Antibody Fv edits against a Nitrosacidococcus nucleotidyltransferase domain protein

The target is the polymerase beta nucleotidyltransferase domain-containing protein from Candidatus Nitrosacidococcus.

Target sequence: MLDIQHLQIKFSDGINYLKQNIPDLWSVYVFGSQATGDVWKESDIDLAVLASQPLEELYRYKLQEELIEIFKQEVDLVDLKTVSTVFCMEIINKGQRLFVADSELLDVEFFEDRVFVDYARLNEERAGILTDIYQRGNIY

Starting Fv, numbered sequentially along each chain: VH: EVQLQQSGAELVKPGASVKLSCTASGFIFSTYSMHWVKQRPEQGLEWIGRIDVRNGDIRYDPKFQGKATITADTSSNSAYLQVSSLTSEDTAVYYCARAARGSNVLIYWGQGTSVTVSS VL: DIQMTQTTSSLSASLGDRVTISCRASQDIYDYLNWYQQKPDGTVKLLIYYASKLVSGVPSRFSGSGSGTDYSLTISNLEQEDVATYFCQQSYSEPVTFGGGTKLEIK

Predicted starting complex, target first:
């Protein structure tokens, strides 16, 4: 398991920027190579945010550009409310949650749990399609 | 939906050990902490300890150090509590609970397991 | 260890009443204070976390207040289903500790 205190210190300036510039920010995650510890010094930074409302796309790009200036590295900023259930699952399960607003803890918890439920439902649908294929041979 | 299903009631003799189980569903078991709470008859709640299933870190209330053993098995989505050297003071209902990630807020509770230690 | 004290061990009130249950911590716990309801059948539910934040699905007649070392749970417009024992709990540090509980009965 990666040392979350190290990651929180490493990304603290970016987290503080996001807290100041996203209304009703709930949580911040790091994912990808930075979360797994398999990094080169100049590896891309992958950050995700969860807020009470989805971010406007142009504003998300503005935040991303400012984060690039803060870290002096390429940054990819993701809004969990606008991406697929599969991508949310990847970020929540394999990433690290670096910040959560104390008063929004259970809203974050319920969002994460809903992603799990939706992901499990998607897997059940896939299993049903595979069962139909086995029973009927080729489906066209 | 999150569910914590606990094992059935136990009647055990003094000096024996008992191992209680708590089987989780509806969430990613390996990313949460599982807690155990004791309640003696007509008494309040006592925290026994927890396991952070993500990293295997275990913490006990000092009163239960050496008395209780908490483990988890990700292949069965189950947490376990073993209580050793049983005495009448161990007669209680034992609850498992899932905490919110990164906190000690106990959001979801199992139904409890009654353990009776009788001579 | 942080001691949590609920000085009232039992409380009897009438339907429709407003009741307040107090909880005191032995040191500042910075609003990391939670309230649980234990029904007579043993079922335990989280009602309030972070001193005052109501859990989704819990009736709005429940509210939490306080700061520092002194916290309260208030139940307005008391209903029969509110017969339970109420526990406060600090989540600031380990070991996690609970108040002794306040048993609420409807007379």
């Amino acid at each position: 398991m990666l040392d979350i205190q190290h990651l929180q210190i490493k990304f603290s300036d970016g987290i503080n920027y996001l807290k100041q510039n996203i209304p009703d920010l709930w949580s911040v995650y790091v994912f990808g190579s930075q979360a797994t510890g398999d990094v080169w010094k100049e590896s891309d930074i992958d950050l995700a945010v969860l807020a009470s409302q989805p971010l406007e796309e142009l504003y998300r790009y503005k935040l991303q550009e400012e984060l690039i200036e803060i870290f002096k590295q390429e940054v990819d900023l993701v809004d969990l409310k606008t991406v697929s259930t599969v991508f949310c699952m990847e970020i929540i399960n394999k990433g690290q949650r670096l910040f959560v607003a104390d008063s929004e803890l259970l809203d974050v918890e319920f969002f994460e749990d809903r992603v799990f439920v939706d992901y499990a439902r998607l897997n059940e649908e896939r299993a049903g399609i595979l069962t139909d294929i086995y029973q009927r041979g080729n489906i066209y | 939906e999150v569910q914590l299903q606990q094992s059935g009631a136990e009647l055990v003799k003094p000096g024996a050990s008992v191992k209680l189980s708590c089987t989780a569903s509806g969430f990613i078991f390996s990313t949460y902490s599982m807690h155990w709470v004791k309640q003696r008859p007509e008494q309040g709640l006592e925290w026994i300890g927890r396991i952070d299933v993500r990293n295997g870190d275990i913490r006990y209330d000092p009163k239960f150090q050496g008395k209780a053993t908490i483990t988890a098995d990700t292949s069965s989505n189950s947490a376990y509590l073993q209580v050793s050297s049983l005495t009448s003071e161990d007669t209680a209902v034992y609850y498992c609970a899932r905490a919110a990630r990164g906190s000690n807020v106990l959001i979801y509770w199992g139904q409890g397991t009654s353990v009776t230690v009788s001579s | 260890d942080i001691q949590m004290t609920q000085t009232t061990s039992s409380l009897s009130a009438s339907l429709g009443d407003r009741v307040t249950i107090s909880c005191r911590a032995s040191q500042d716990i910075y609003d990391y204070l939670n309230w649980y309801q234990q029904k007579p059948d043993g079922t335990v539910k989280l009602l309030i976390y972070y001193a005052s934040k109501l859990v989704s699905g819990v009736p709005s007649r429940f509210s939490g207040s306080g700061s520092g070392t002194d916290y309260s749970l208030t139940i307005s417009n008391l209903e029969q289903e509110d017969v339970a024992t109420y526990f406060c709990q600090q989540s600031y540090s380990e070991p996690v500790t609970f108040g002794g509980g306040t048993k609420l009965e409807i007379k």

All structures and binding effects described here are computed predictions that would take experiments to confirm.

Round 1 combines heavy-chain I28L, R54K and R101K, and the variant outperforms the starting design in silico, becoming the baseline. In CDR-H3, Arg101 forms a salt bridge with target Glu112 but lies near the positive charge of target Arg97. Lys101 keeps the bridge and the backbone hydrogen bonds to target Arg97 and Glu109, and rests against Arg97 without the close approach of like charges. Leu28 in CDR-H1 covers target Met89, Asn93 and Phe116 as isoleucine does, while position 54 in CDR-H2 stays peripheral. Reduced repulsion is a plausible explanation, although this round isolates none of the edits.

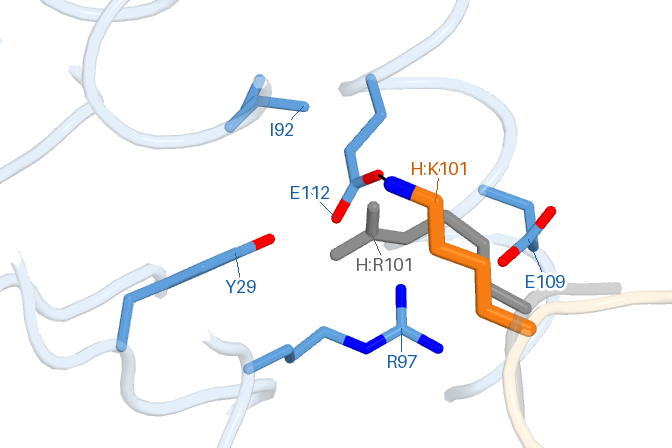
Heavy-chain R101K near target Arg97, Glu109 and Glu112, with the old side chain gray, the new one orange and target residues blue. Here and below, any dashes link polar atoms that lie close in one sampled model; the description keeps to bonds found in a majority of the models.

Round 2 makes the light-chain framework edit Y49W, which underperforms the baseline and is dropped. Tyr49 hydrogen-bonds to the backbone of target Ser103 and Leu106. Tryptophan spreads along target Ser103 through Leu106 but makes neither bond, and nearby binder residues lose packing on target Asp102, Leu105 and Leu106. The larger ring appears to give up polar anchoring while disturbing its neighbors.

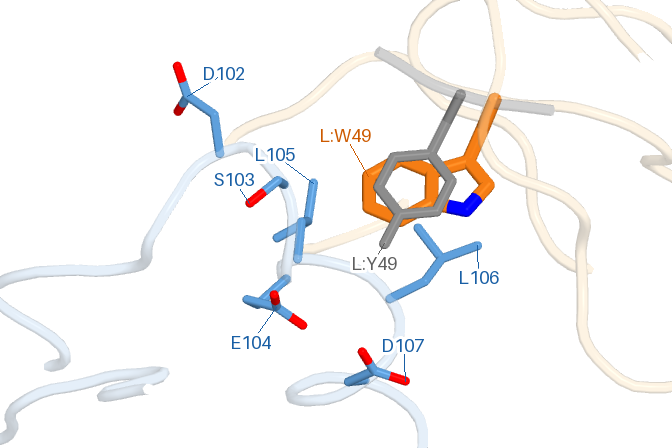
Light-chain Y49W beside target Asp102 through Asp107.

In round 3, heavy-chain F27I with light-chain S56N underperforms by a wide margin, and both edits are discarded. Phe27 in CDR-H1 only grazes target Asp113 and Phe116, as Ser56 in CDR-L2 does target Phe110. The variant cannot be placed reliably on the target, and these faint contacts do not explain so large a loss.

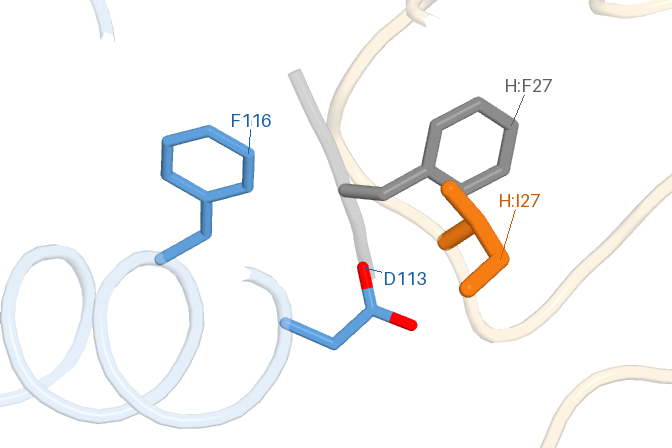
Heavy-chain F27I with target Asp113 and Phe116.

Round 4 pairs heavy-chain A100F with light-chain S56D and strongly underperforms in silico, leaving the baseline in place. Ala100 in CDR-H3 fits against target Leu105 and Glu109, whereas Ser56 is marginal to the interface. A phenyl ring may be too large for the space the methyl group occupies, but with two edits and no dependable model of the complex, the cause is uncertain.

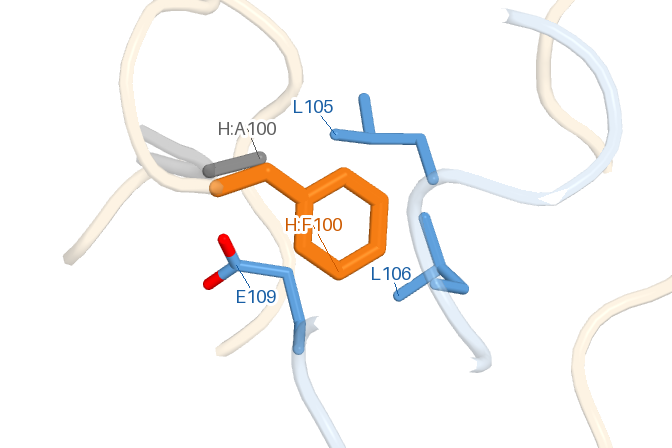
Heavy-chain A100F laid onto the earlier design's pose, with target Leu105, Leu106 and Glu109.

Light-chain Y32K, the sole edit of round 5, outperforms the baseline and is carried forward. In CDR-L1, Tyr32 leans on target Asp102 and hydrogen-bonds to it, and lysine replaces these contacts with a salt bridge. Pairing charges with this loop aspartate appears to outweigh losses elsewhere, including the hydrogen bond from heavy-chain Tyr108 to target Asp113. Light-chain Tyr50 also gains contact with target Leu105.

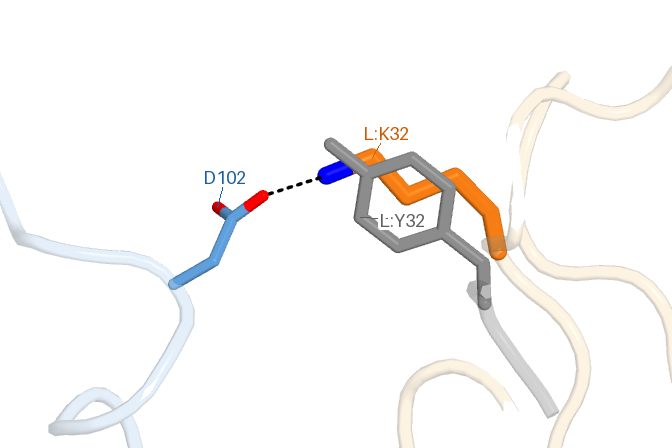
Light-chain Y32K beside target Asp102.

Round 6 introduces heavy-chain G26A and S103Y with light-chain K32R. The combination underperforms and is not kept. Ala26 in CDR-H1 remains at the edge of the site, Tyr103 in CDR-H3 makes fuller contact with target Leu105 than serine does, and Arg32 preserves the bridge to target Asp102. Nothing in these contacts accounts for the decline.

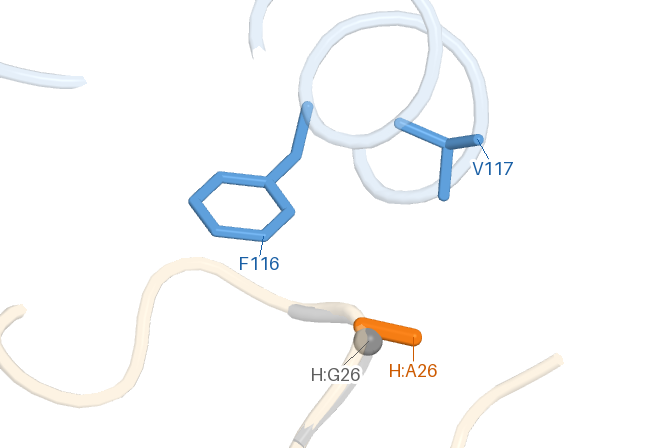
Heavy-chain G26A near target Phe116 and Val117.

Round 7 restores two starting residues through heavy-chain L28I and K101R, and the result greatly underperforms the baseline. The branched Ile28 still touches target Met89 and Phe116 but loses Asn93. Arg101 keeps the contacts of lysine while again bringing its charge close to target Arg97. Either change could contribute, and neither is retained.

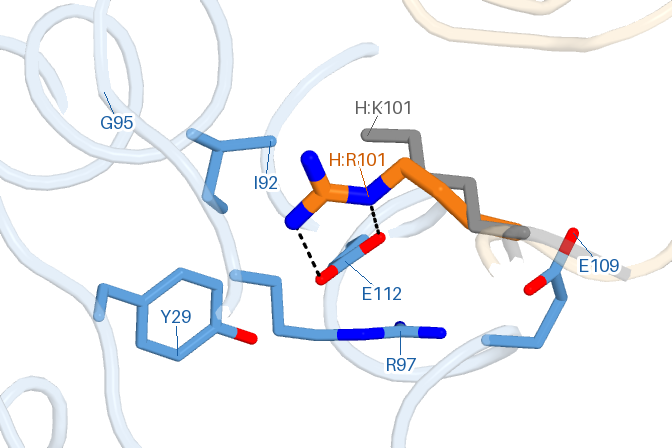
Heavy-chain K101R with target Gly95, Arg97, Glu109 and Glu112.

Round 8 applies heavy-chain K101R alone, which underperforms in silico, so lysine stays. The backbone hydrogen bonds and the bridge to target Glu112 persist, leaving repulsion from target Arg97 as the likely cost. The loss is smaller than in round 7, which suggests that leucine also suits heavy-chain position 28 better than isoleucine.

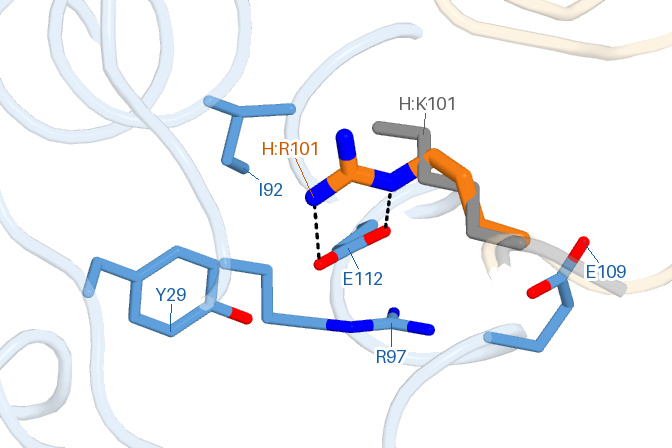
Heavy-chain K101R among target Ile92, Arg97, Glu109 and Glu112.

With heavy-chain Y32K and A100S, round 9 outperforms the baseline, and both edits are adopted. Tyr32 in CDR-H1 by now only skims the acidic helix face formed by target Glu109, Glu112 and Asp113. Lys32 bridges both glutamates, despite lying near target Arg97. Ser100 preserves the packing of alanine and adds hydrogen bonds to target Arg97 and Glu109. Elsewhere in the heavy chain, Leu28 reaches target Ile92 and Lys54 bonds to the backbone of target Asn93, while Lys101 keeps only its backbone bond to Arg97. Both new side chains plausibly suit this charged patch, but their shares of the gain cannot be separated.

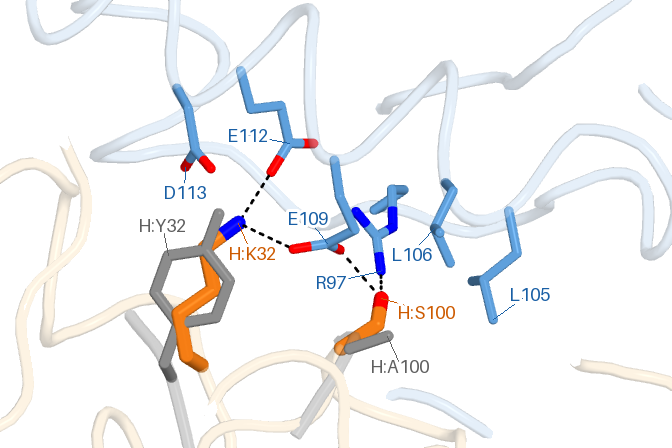
Heavy-chain A100S and Y32K with target Arg97, Leu105, Glu109 and Glu112.

Round 10 tests heavy-chain N55F and S100Y, a pair that underperforms severely and is rejected. In CDR-H2, Asn55 brushes target Met1, and phenylalanine finds no stable partner. Tyr100 lies against target Arg97 and Glu109 but loses the hydrogen bonds of serine and the contact with target Leu105. Together with round 4, this suggests that position 100 needs a small residue, though neither aromatic is tested alone.

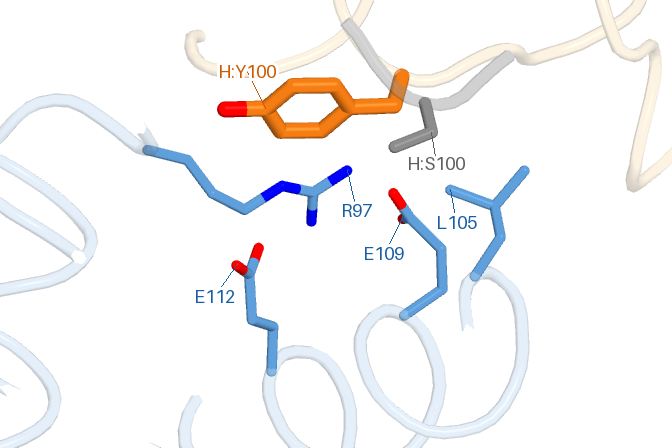
Heavy-chain S100Y near target Arg97, Leu105 and Glu109.

Round 11 brings together heavy-chain F27Y and light-chain Y50W and S56R. It underperforms in silico, and the baseline stands. Tyr27 remains peripheral, Trp50 in CDR-L2 meets target Asp102 and Leu105 as tyrosine does, and Arg56 adds a salt bridge to target Asp107 while still resting on Phe110. Heavy-chain Leu28 loses target Ile92, but the contacts offer no clear explanation, and an extra salt bridge evidently does not guarantee a predicted gain.

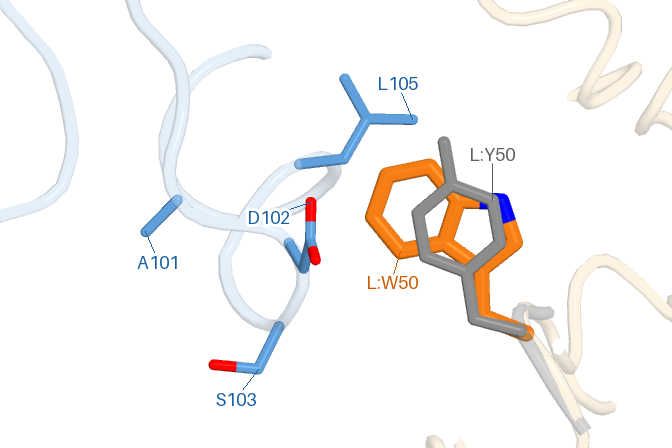
Light-chain Y50W beside target Asp102, Ser103 and Leu105.

In round 12, heavy-chain L28Y and K101Y together underperform and are set aside. Tyr28 keeps target Met89 and Phe116 and gains Val115, but leaves Ile92 and Asn93. The bond from heavy-chain Lys54 to the Asn93 backbone also disappears. Tyr101 retains the backbone bond to target Arg97 and touches target Ile4. The cost may lie in the looser fit around Asn93 or in removing a positive charge near the acidic helix.

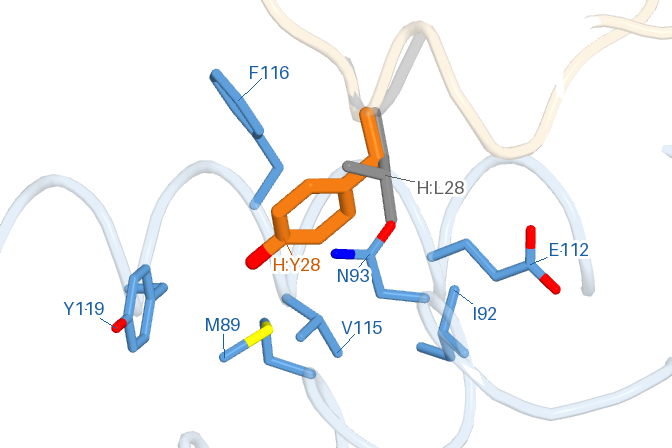
Heavy-chain L28Y with target Met89, Ile92, Asn93, Val115 and Phe116.

Round 13 combines heavy-chain K32Y and I107M with light-chain V55L. The variant underperforms by a large margin and is discarded. Tyr32 trades the salt bridges of lysine for packing on target Glu109 and a hydrogen bond to Glu112. Met107 in CDR-H3 adds target Leu105 to its contacts with Leu106 and Glu109, but Leu55 in CDR-L2 largely withdraws from Leu106, and heavy-chain Leu28 loses target Phe116. Lost charge pairing would agree with round 9, although poorer hydrophobic fit may matter too.

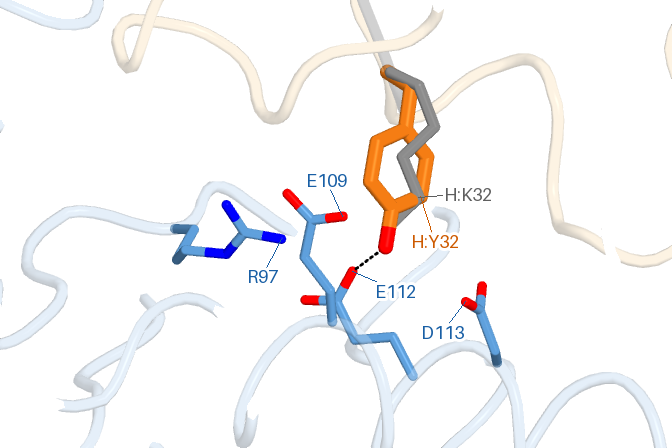
Heavy-chain K32Y near target Arg97, Glu109, Glu112 and Asp113.

Heavy-chain L28N, R98K and I107M make up round 14, which markedly underperforms in silico and is not carried forward. In the baseline, Leu28 covers a mostly hydrophobic patch, Arg98 in CDR-H3 bridges target Glu109 and Asp113, and Ile107 sits against target Leu106 and Glu109. Polar asparagine may suit that patch poorly, and lysine may span two carboxylates less readily than arginine. The modelled complex is too uncertain to check either idea.

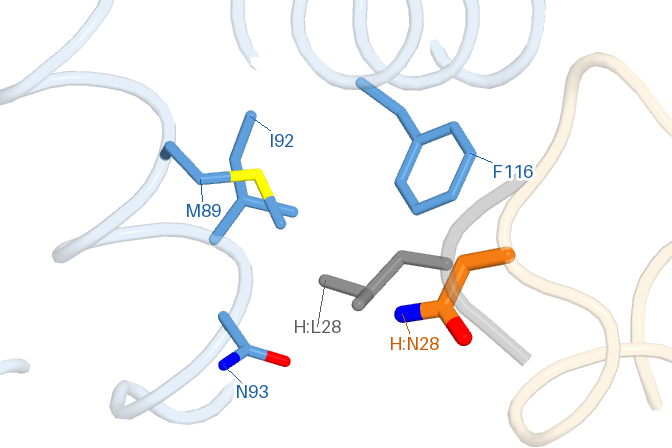
Heavy-chain L28N with target Met89, Ile92, Asn93 and Phe116.

Round 15 joins heavy-chain N55M and S103Y to light-chain Y49K, and the set underperforms, so none is kept. Met55 settles against target Met1, and Tyr103 contacts target Val100 and Leu105, with a hydrogen bond to the Val100 backbone. Lys49 preserves the backbone bond to target Ser103 and the packing on Leu106. Only the contact between light-chain Lys53 and target Ser103 is lost, leaving the result largely unexplained.

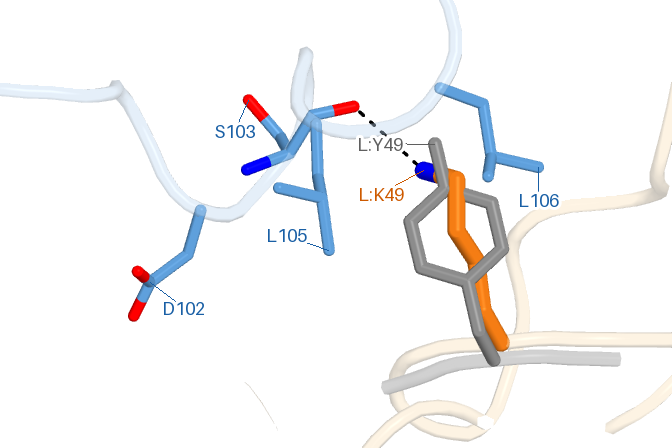
Light-chain Y49K beside target Asp102, Ser103, Leu105 and Leu106.

The best design is the round 9 variant, which far outperforms the starting Fv in silico and has a confidently predicted interface. It carries heavy-chain I28L, Y32K, R54K, A100S and R101K, and light-chain Y32K.

Final design: VH: EVQLQQSGAELVKPGASVKLSCTASGFLFSTKSMHWVKQRPEQGLEWIGRIDVKNGDIRYDPKFQGKATITADTSSNSAYLQVSSLTSEDTAVYYCARASKGSNVLIYWGQGTSVTVSS VL: DIQMTQTTSSLSASLGDRVTISCRASQDIYDKLNWYQQKPDGTVKLLIYYASKLVSGVPSRFSGSGSGTDYSLTISNLEQEDVATYFCQQSYSEPVTFGGGTKLEIK

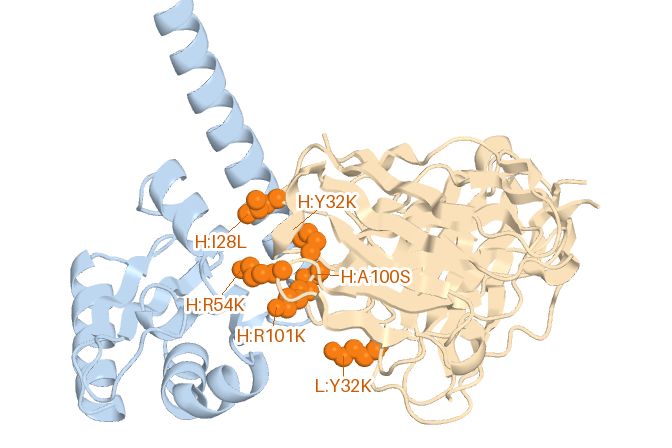
The final complex, with the target pale blue, the binder pale orange and side chains that differ from the start as orange spheres.

Against this target, the predictions favor well-placed positive charges: light-chain Lys32 at target Asp102, heavy-chain Lys32 at target Glu109 and Glu112, and heavy-chain Arg98 at target Glu109 and Asp113. Near target Arg97, they favor a small hydrogen-bonding residue at heavy-chain position 100 and lysine over arginine at 101. Hydrophobic contact comes from heavy-chain Leu28 on target Met89, Ile92 and Phe116, and from heavy-chain Val105 and Ile107 with light-chain Tyr49, Tyr50 and Val55 around target Leu105 and Leu106. Light-chain Tyr49 and heavy-chain Lys54 add hydrogen bonds to the target backbone.

Single edits argue against tryptophan at light-chain position 49 and arginine at heavy-chain position 101. Combined edits argue, less directly, against aromatics at heavy-chain positions 100 and 103 and against replacing heavy-chain Phe27, Leu28 or Lys32, or light-chain Ser56. Overall, the predictions reward matched charges and close fit more than larger side chains that add contacts at the rim.